Biochemist: The target is a DUF3081 domain-containing protein from Gammaproteobacteria: MALHKYLSIFNRVIEHGERRNDKYHSHGLTAWHDFEGYTCFIGYRELTMTIYFHNKYTYDTPDRQTLTEFETLIDQLTNDKAFHG

The starting nanobody, numbered sequentially rather than by an antibody scheme, is: QVQLVESGGGLVQAGGSLRLSCAASGNLYFIHAVGWYRQTPGSQRELVATIFAVGNRFAGNTNYVDSVKGRFTISGDNAKNTVYLQMSSLKPEDTAVYYCNLKQFSEGGLYIEAYWGQGTQVTVSS

Modelled complex:
């Protein structure tokens, strides 16, 4: 799975999203990070994607439908000219 | 490649102040976070403070460990790609080598990478 699209989306949500309680919100996604910056998170509903230092990641959801919706949204935003500006 | 140069360390009396600088240069693409860490002999390097970037500007979250809250302030100057640690009300236990760490996303956003400076000594005399 290509990690670069997720980090690109993460960065855009941080840059353009609404900041609430140290989290950034845009287009149904939430982006946040740990205290030190070694770990980044992308949230979609109950799903949390955790992106670790050294190009590793995990998902935290048992629900396949939510994962499918998340991946569809990521693909849509990756190609969305307005979202990337 | 990214280079980090710390400066501003030295000898200071307890209660005094110092400002550390961390100047970044090289291939800076998407800066994520810059942190200050410190280390005493025989101990592991520990976090002091972090400032996060938003759109390559040092305007994101700032985080401090409890032992320095209210005494240290982390800030950045985007035009100079420099992050500062303003240290006030210094105590002998703040004596350490202070290191700068920069985390960024690679050019294509493919991964997170991190860089360390060489460190600057801070010595607080009682």
């Amino acid at each position: 799975m290509a990690l670069h699209k997720y980090l690109s989306i993460f960065n855009r949500v941080i840059e353009h999203g609404e900041r609430r309680n140290d989290k950034y919100h845009s287009h149904g996604l939430t982006a946040w990070h740990d205290f030190e910056g070694y770990t980044c998170f992308i949230g979609y509903r109950e799903l949390t994607m955790t992106i670790y230092f050294h190009n590793k990641y995990t998902y935290d959801t048992p629900d396949r439908q939510t994962l499918t919706e998340f991946e569809t949204l990521i693909d849509q935003l990756t190609n969305d000219k307005a979202f990337h500006g | 490649q990214v280079q980090l140069v710390e400066s501003g360390g030295g000898l200071v009396q307890a209660g005094g102040s110092l400002r550390l600088s961390c100047a970044a240069s090289g291939n800076l693409y998407f800066i994520h976070a810059v942190g200050w860490y410190r280390q005493t002999p025989g101990s592991q390097r520990e976090l002091v403070a972090t400032i996060f970037a938003v759109g390559n500007r040092f305007a994101g979250n700032t985080n401090y460990v409890d032992s320095v809250k209210g005494r240290f302030t982390i800030s950045g100057d985007n035009a100079k790609n420099t992050v500062y640690l303003q240290m006030s009300s210094l105590k002998p236990e703040d004596t350490a080598v202070y290191y700068c760490n920069l985390k960024q996303f690679s050019e294509g956003g493919l991964y997170i990478e991190a860089y360390w400076g060489q460190g600057t000594q801070v010595t607080v005399s009682s």

Structural biologist: All structures and binding changes here are computational predictions, not laboratory measurements.

Biochemist: What does F52L/K103G, in the binder's CDR2 and CDR3, do?

Structural biologist: It is computed to be strongly unfavorable. Originally, binder Phe52 rests against target His33, Phe35, Glu36 and Gly37, while binder Lys103 hydrogen-bonds to the Glu36 backbone and lies along Gly37 and Tyr38. The mutant cannot be placed reliably, and either mutation could be responsible.

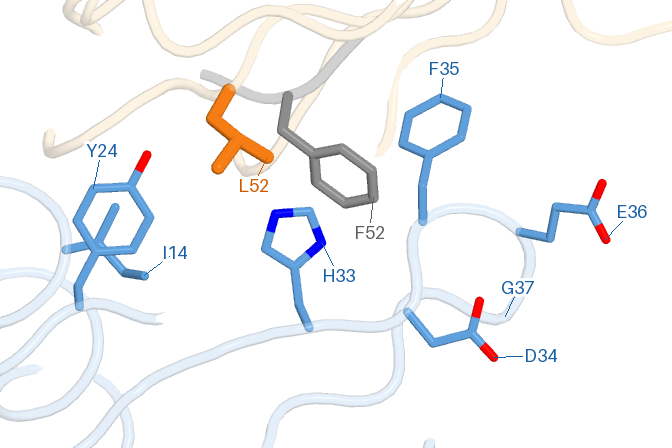
F52L, with the old side chain gray, the new orange, and target residues including His33, Phe35 and Gly37 blue. Only one of the repeated predictions is pictured each time, with dashes for its possible hydrogen bonds; the text follows the consensus of the predictions, so the two can differ.

Biochemist: And T50R, in CDR2?

Structural biologist: That is computed to be very unfavorable. Binder Thr50 only grazes target Phe35 and Glu36, and the mutant has no dependable pose. Arginine may be too large here, despite the nearby acid.

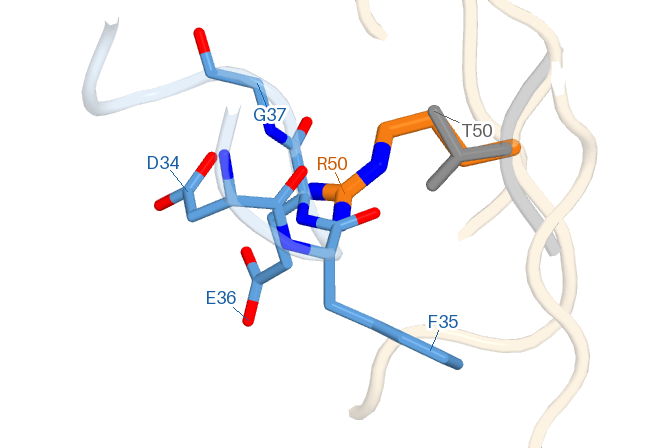
T50R laid onto the earlier pose, beside target Phe35 and Glu36.

Biochemist: What about G109A, in CDR3?

Structural biologist: Computed to be favorable, it becomes the current lead. Glycine brushes target Leu3, His4 and Leu7, and alanine also reaches Ser8. Elsewhere, binder Val54 gains contact with target Tyr24, and binder Asn61 hydrogen-bonds to the target's Asp22 backbone. The methyl group may steady the loop against the helix.

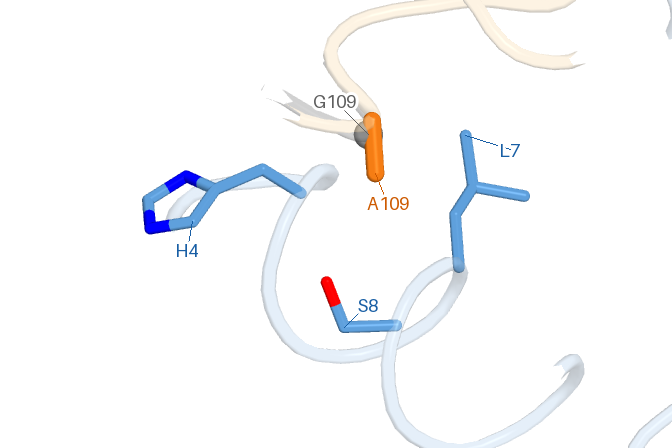
G109A beside target His4, Leu7 and Ser8.

Biochemist: Next door, L110K?

Structural biologist: This mutation is computed to be favorable and is kept. Leucine sits against target His4, whereas lysine lightly touches Leu3, His4, Leu7 and Asn55. Those contacts don't explain the gain.

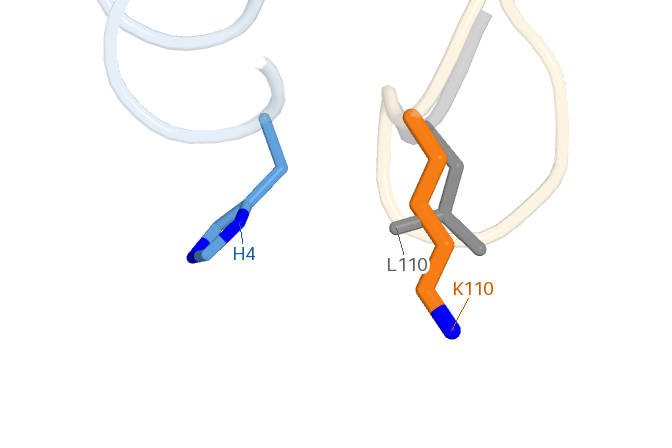
L110K beside target His4.

Biochemist: How does K103A fare?

Structural biologist: It is computed to be highly unfavorable, with no reliable placement. Alanine presumably cannot replace the long lysine side chain lying against target Gly37 and Tyr38.

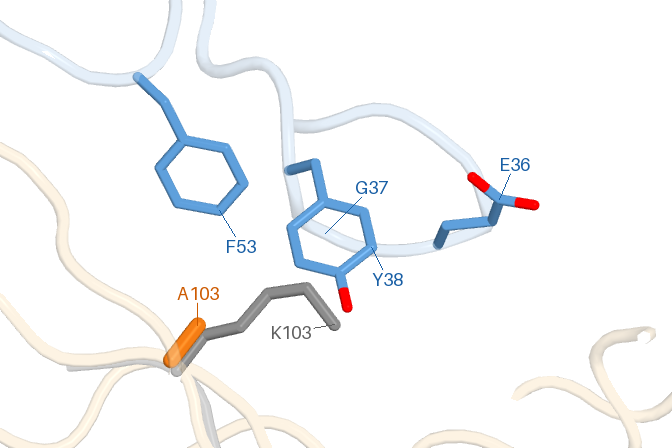
K103A with target Glu36, Gly37, Tyr38 and Phe53.

Biochemist: And F30Y, in CDR1?

Structural biologist: The change is computed to be neutral, so the current lead stays. Both rings merely skim target Asn11, and the hydroxyl finds no evident partner.

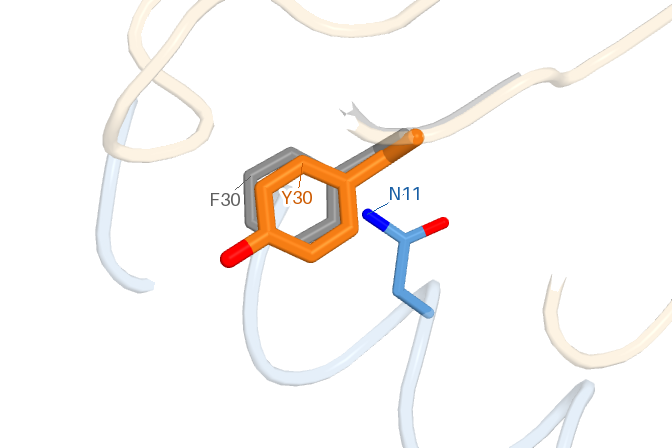
F30Y beside target Asn11.

Biochemist: What about F30I/I112V, spanning CDR1 and CDR3?

Structural biologist: The pair is computed to be favorable, and both carry forward. Binder Ile30 settles against target Asn11, which phenylalanine only skimmed. Binder Val112 keeps isoleucine's contact with target Phe53, adds Leu7, and hydrogen-bonds through its own backbone to Asn55. Smaller side chains may allow a closer fit, but neither can be credited alone.

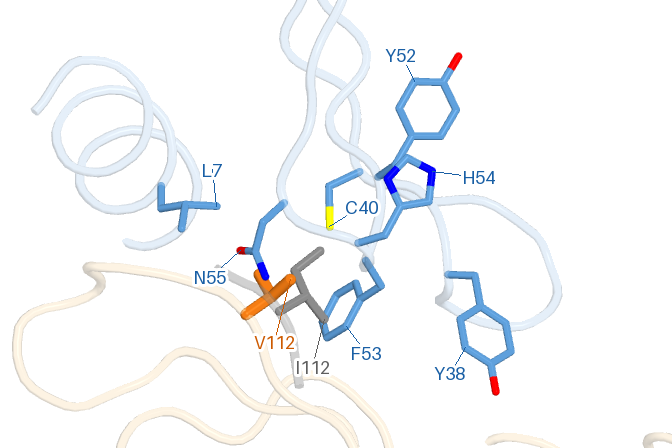
I112V among target residues including Leu7, Phe53 and Asn55.

Biochemist: What happens with K103V?

Structural biologist: This mutant is computed to be strongly unfavorable. In the current lead, Lys103 spans target Gly37, Tyr38 and Phe53; valine reaches only Tyr38. Binder Asn101 gains a hydrogen bond to that tyrosine, but binder Tyr37 and Val112 lose theirs to target Glu36 and Asn55. As with alanine, lost reach is a plausible cause.

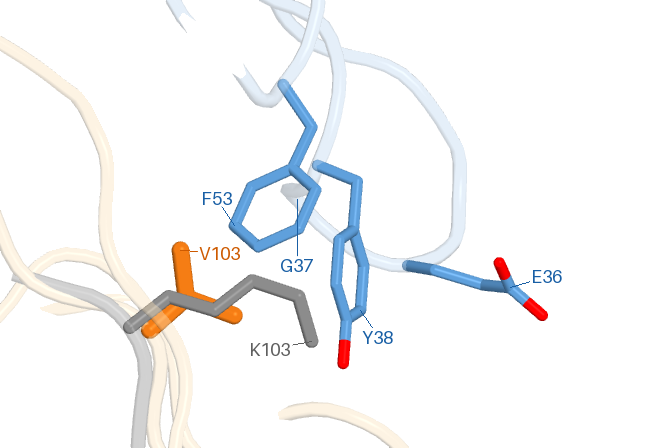
K103V with target Glu36, Gly37, Tyr38 and Phe53.

Biochemist: And I30L?

Structural biologist: It is computed to be neutral, and isoleucine stays. Both isomers lie against target Asn11, suggesting that the branch position matters little.

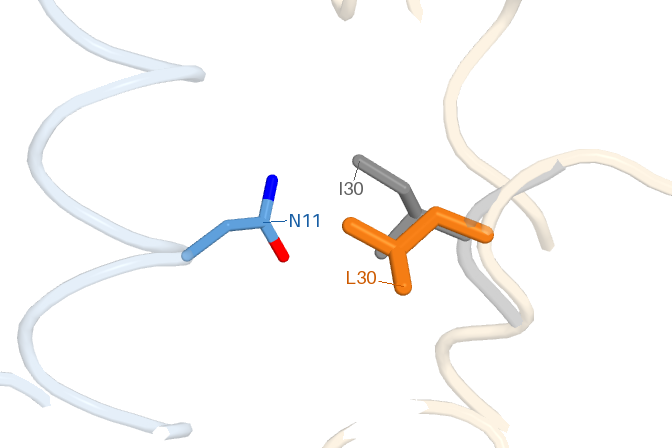
I30L beside target Asn11.

Biochemist: How about I30W/Y111L, in CDR1 and CDR3?

Structural biologist: Together they are computed to be unfavorable. Tryptophan still meets target Asn11. Binder Tyr111 grazes target Leu3, Leu7 and Asn55, whereas leucine leans on Phe53, and binder His32 loses contact with target Cys40. CDR3 may be shifting, though the two mutations' effects can't be separated.

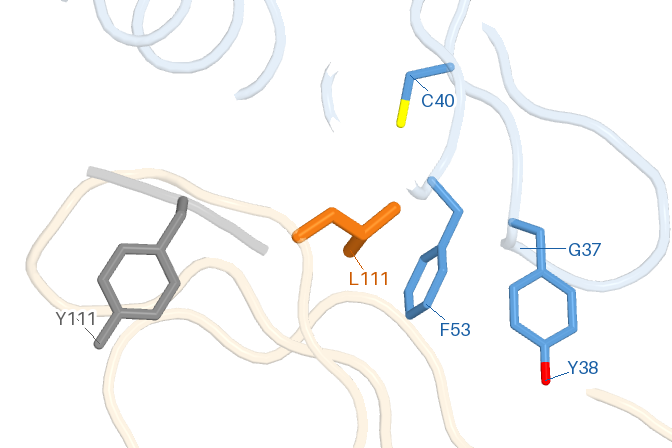
Y111L near target Tyr38 and Phe53, with the old binder laid onto the new pose.

Biochemist: What does V54I do in CDR2?

Structural biologist: It is computed to be favorable and joins the current lead. Isoleucine retains valine's contacts with target Ile14 and Tyr24 and also reaches Glu15. The extra carbon probably fills this partly hydrophobic patch between helix and strand more completely.

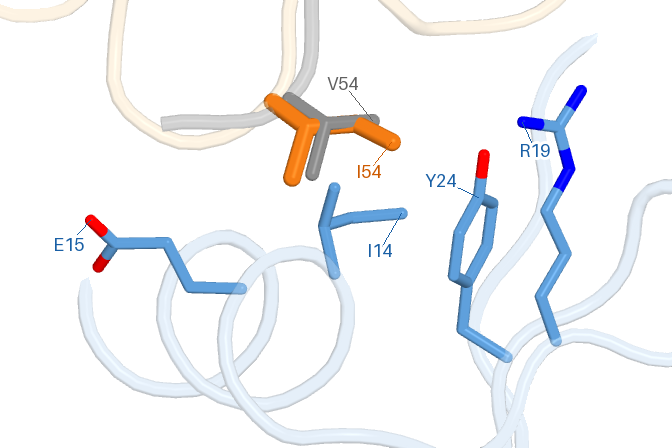
V54I with target Ile14, Glu15, Arg19 and Tyr24.

Biochemist: And H32L/V112I, in CDR1 and CDR3?

Structural biologist: That combination is computed to be unfavorable. Binder His32 nestles among target Phe10, His33, Gly37, Cys40 and Phe53 and hydrogen-bonds to the Gly37 backbone. Leucine's side chain cannot make that bond and touches only Gly37 and Cys40. Binder Ile112 loses valine's backbone bond to target Asn55. Either loss could matter, and neighboring contacts rearrange too.

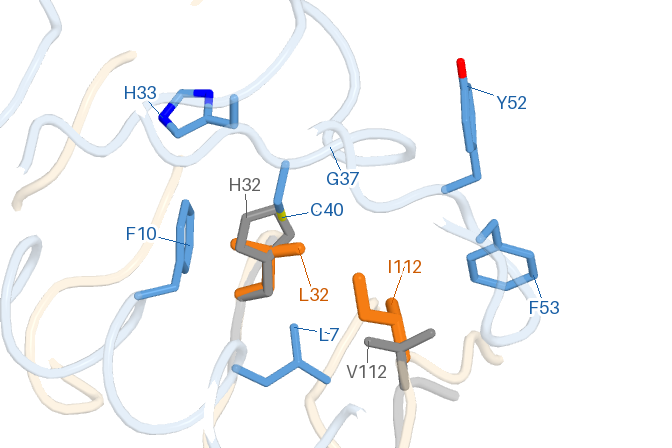
H32L/V112I with target residues including Phe10, Gly37, Cys40 and Phe53.

Biochemist: What about K110D?

Structural biologist: The charge reversal is computed to be very unfavorable. Both residues only brush target Leu3, His4 and Leu7, with aspartate also grazing Asn55. However, binder His32, Lys103 and Phe105 all lose target Phe53, which meets binder Ala114 instead. Since lysine also outperforms leucine, positive charge may help here, although no salt bridge appears.

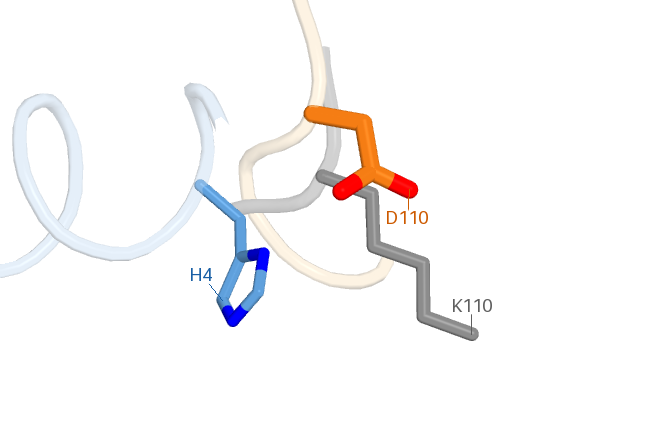
K110D beside target His4.

Biochemist: And G108I/Y111R, both in CDR3?

Structural biologist: They are computed to be highly unfavorable, leaving no trustworthy pose. Beforehand, binder Gly108 lightly touches target His4 and Ser8, and binder Tyr111 skims target Leu3, Leu7 and Asn55. Such faint contacts explain little; crowding or an altered loop shape is possible.

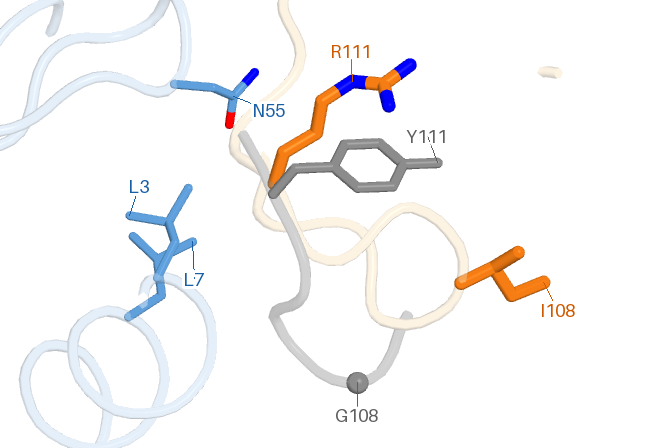
G108I/Y111R laid onto the earlier pose, near target Leu3, Leu7 and Asn55.

Biochemist: Further along CDR3, E113P?

Structural biologist: Proline is computed to be strongly unfavorable. Binder Glu113 just reaches target Phe53, while proline makes no consistent contact. Binder His32, Lys103 and Phe105 lose that ring too, so proline's constrained backbone may distort the loop.

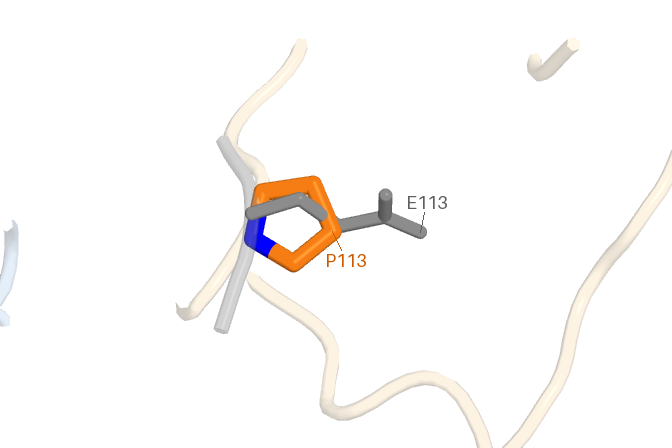
E113P, with no target residue close enough to draw.

Biochemist: How does F105I/V112E fare in that loop?

Structural biologist: It is computed to be very unfavorable, and its placement is uncertain. In the current lead, Phe105 covers target Leu7, Phe10, Asn11, Cys40 and Phe53, with binder Val112 sharing Leu7 and Phe53. Removing the ring or adding charge could each spoil this largely hydrophobic cluster.

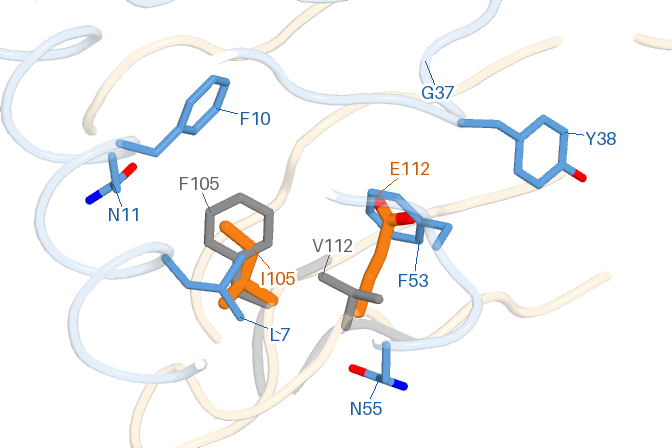
F105I/V112E laid onto the earlier pose, near target Leu7, Phe10, Phe53 and Asn55.

Biochemist: And F105D alone?

Structural biologist: This one is computed to be strongly unfavorable. Aspartate trades the ring's packing for a hydrogen bond to target Asn11, and binder His32 loses its hold on target Gly37 and Cys40. New contacts elsewhere apparently cannot make up for the lost hydrophobic surface.

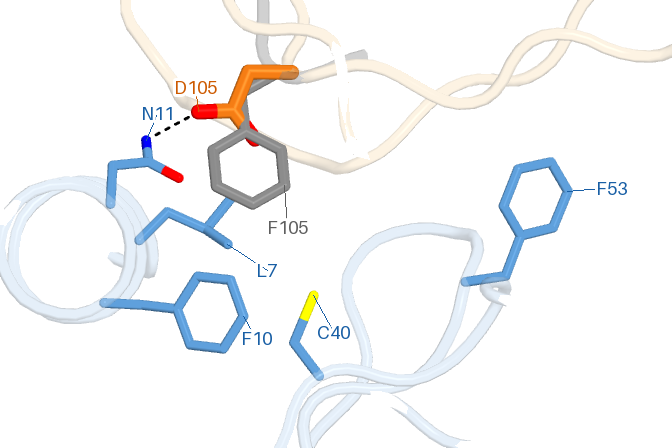
F105D with target Leu7, Phe10, Asn11, Cys40 and Phe53.

Biochemist: What about F52M/G108N?

Structural biologist: The mutant is computed to be highly unfavorable and cannot be positioned with confidence. It removes both the ring lying on target His33 and Gly37 and the flexible glycine near target His4 and Ser8, so the cause is ambiguous.

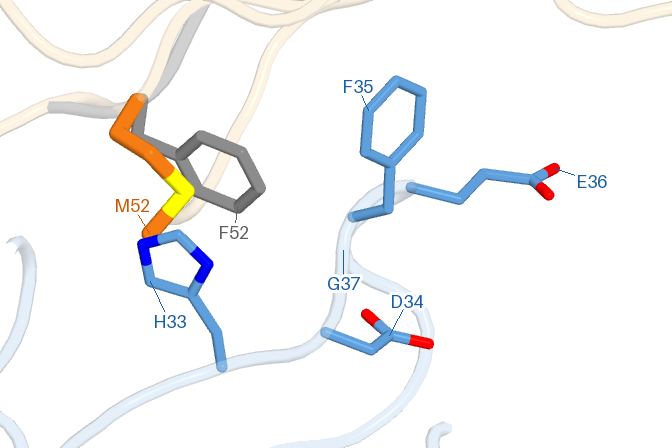
F52M laid onto the earlier pose, beside target His33 through Gly37.

Biochemist: And F52I?

Structural biologist: It is computed to be very unfavorable, with no reliable pose. This isolates binder position 52, where hydrophobicity alone seems insufficient. A flat ring probably fits against target His33 and Gly37 better than a branched chain does.

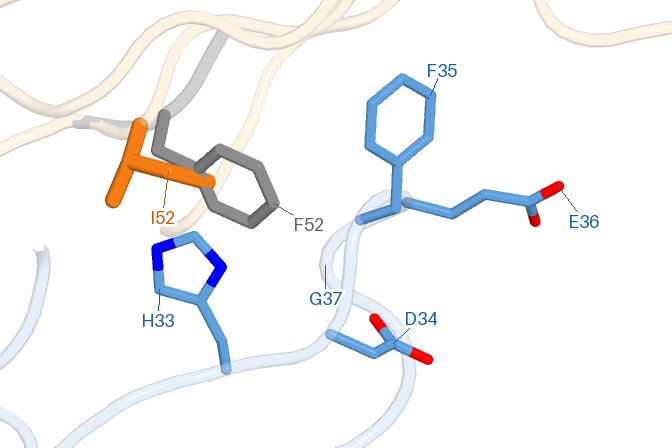
F52I beside target His33 through Gly37.

Biochemist: Which design comes out best overall?

Structural biologist: The one carrying F30I/V54I/G109A/L110K/I112V, computed to be far more favorable than the start: QVQLVESGGGLVQAGGSLRLSCAASGNLYIIHAVGWYRQTPGSQRELVATIFAIGNRFAGNTNYVDSVKGRFTISGDNAKNTVYLQMSSLKPEDTAVYYCNLKQFSEGAKYVEAYWGQGTQVTVSS

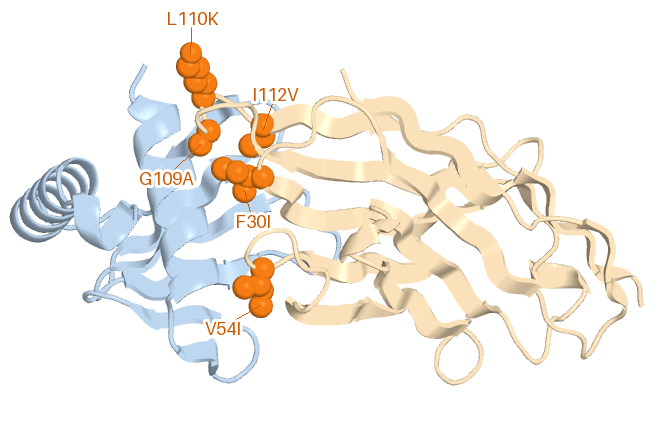
The final complex, with the target pale blue, the binder pale orange and side chains that differ from the start as orange spheres.

Biochemist: So what does this target want from a binder?

Structural biologist: The predictions favor keeping a core of aromatic Phe52 against target His33 and Gly37, aromatic Phe105 on the patch around target Leu7, Phe10 and Phe53, and long Lys103 across target Gly37, Tyr38 and Phe53. Binder His32, with its ring and hydrogen bond, probably belongs there too. The binder's Tyr37, Leu47, Asn61 and Asn63 add framework contacts, though no mutant tests them.

Around that core, they favor modest changes to the binder: isoleucine at 54, alanine at 109, lysine at 110 and, as a pair, isoleucine or leucine at 30 with valine at 112. They disfavor shrinking the core side chains, aspartate at 105 or 110, arginine at 50 and proline at 113.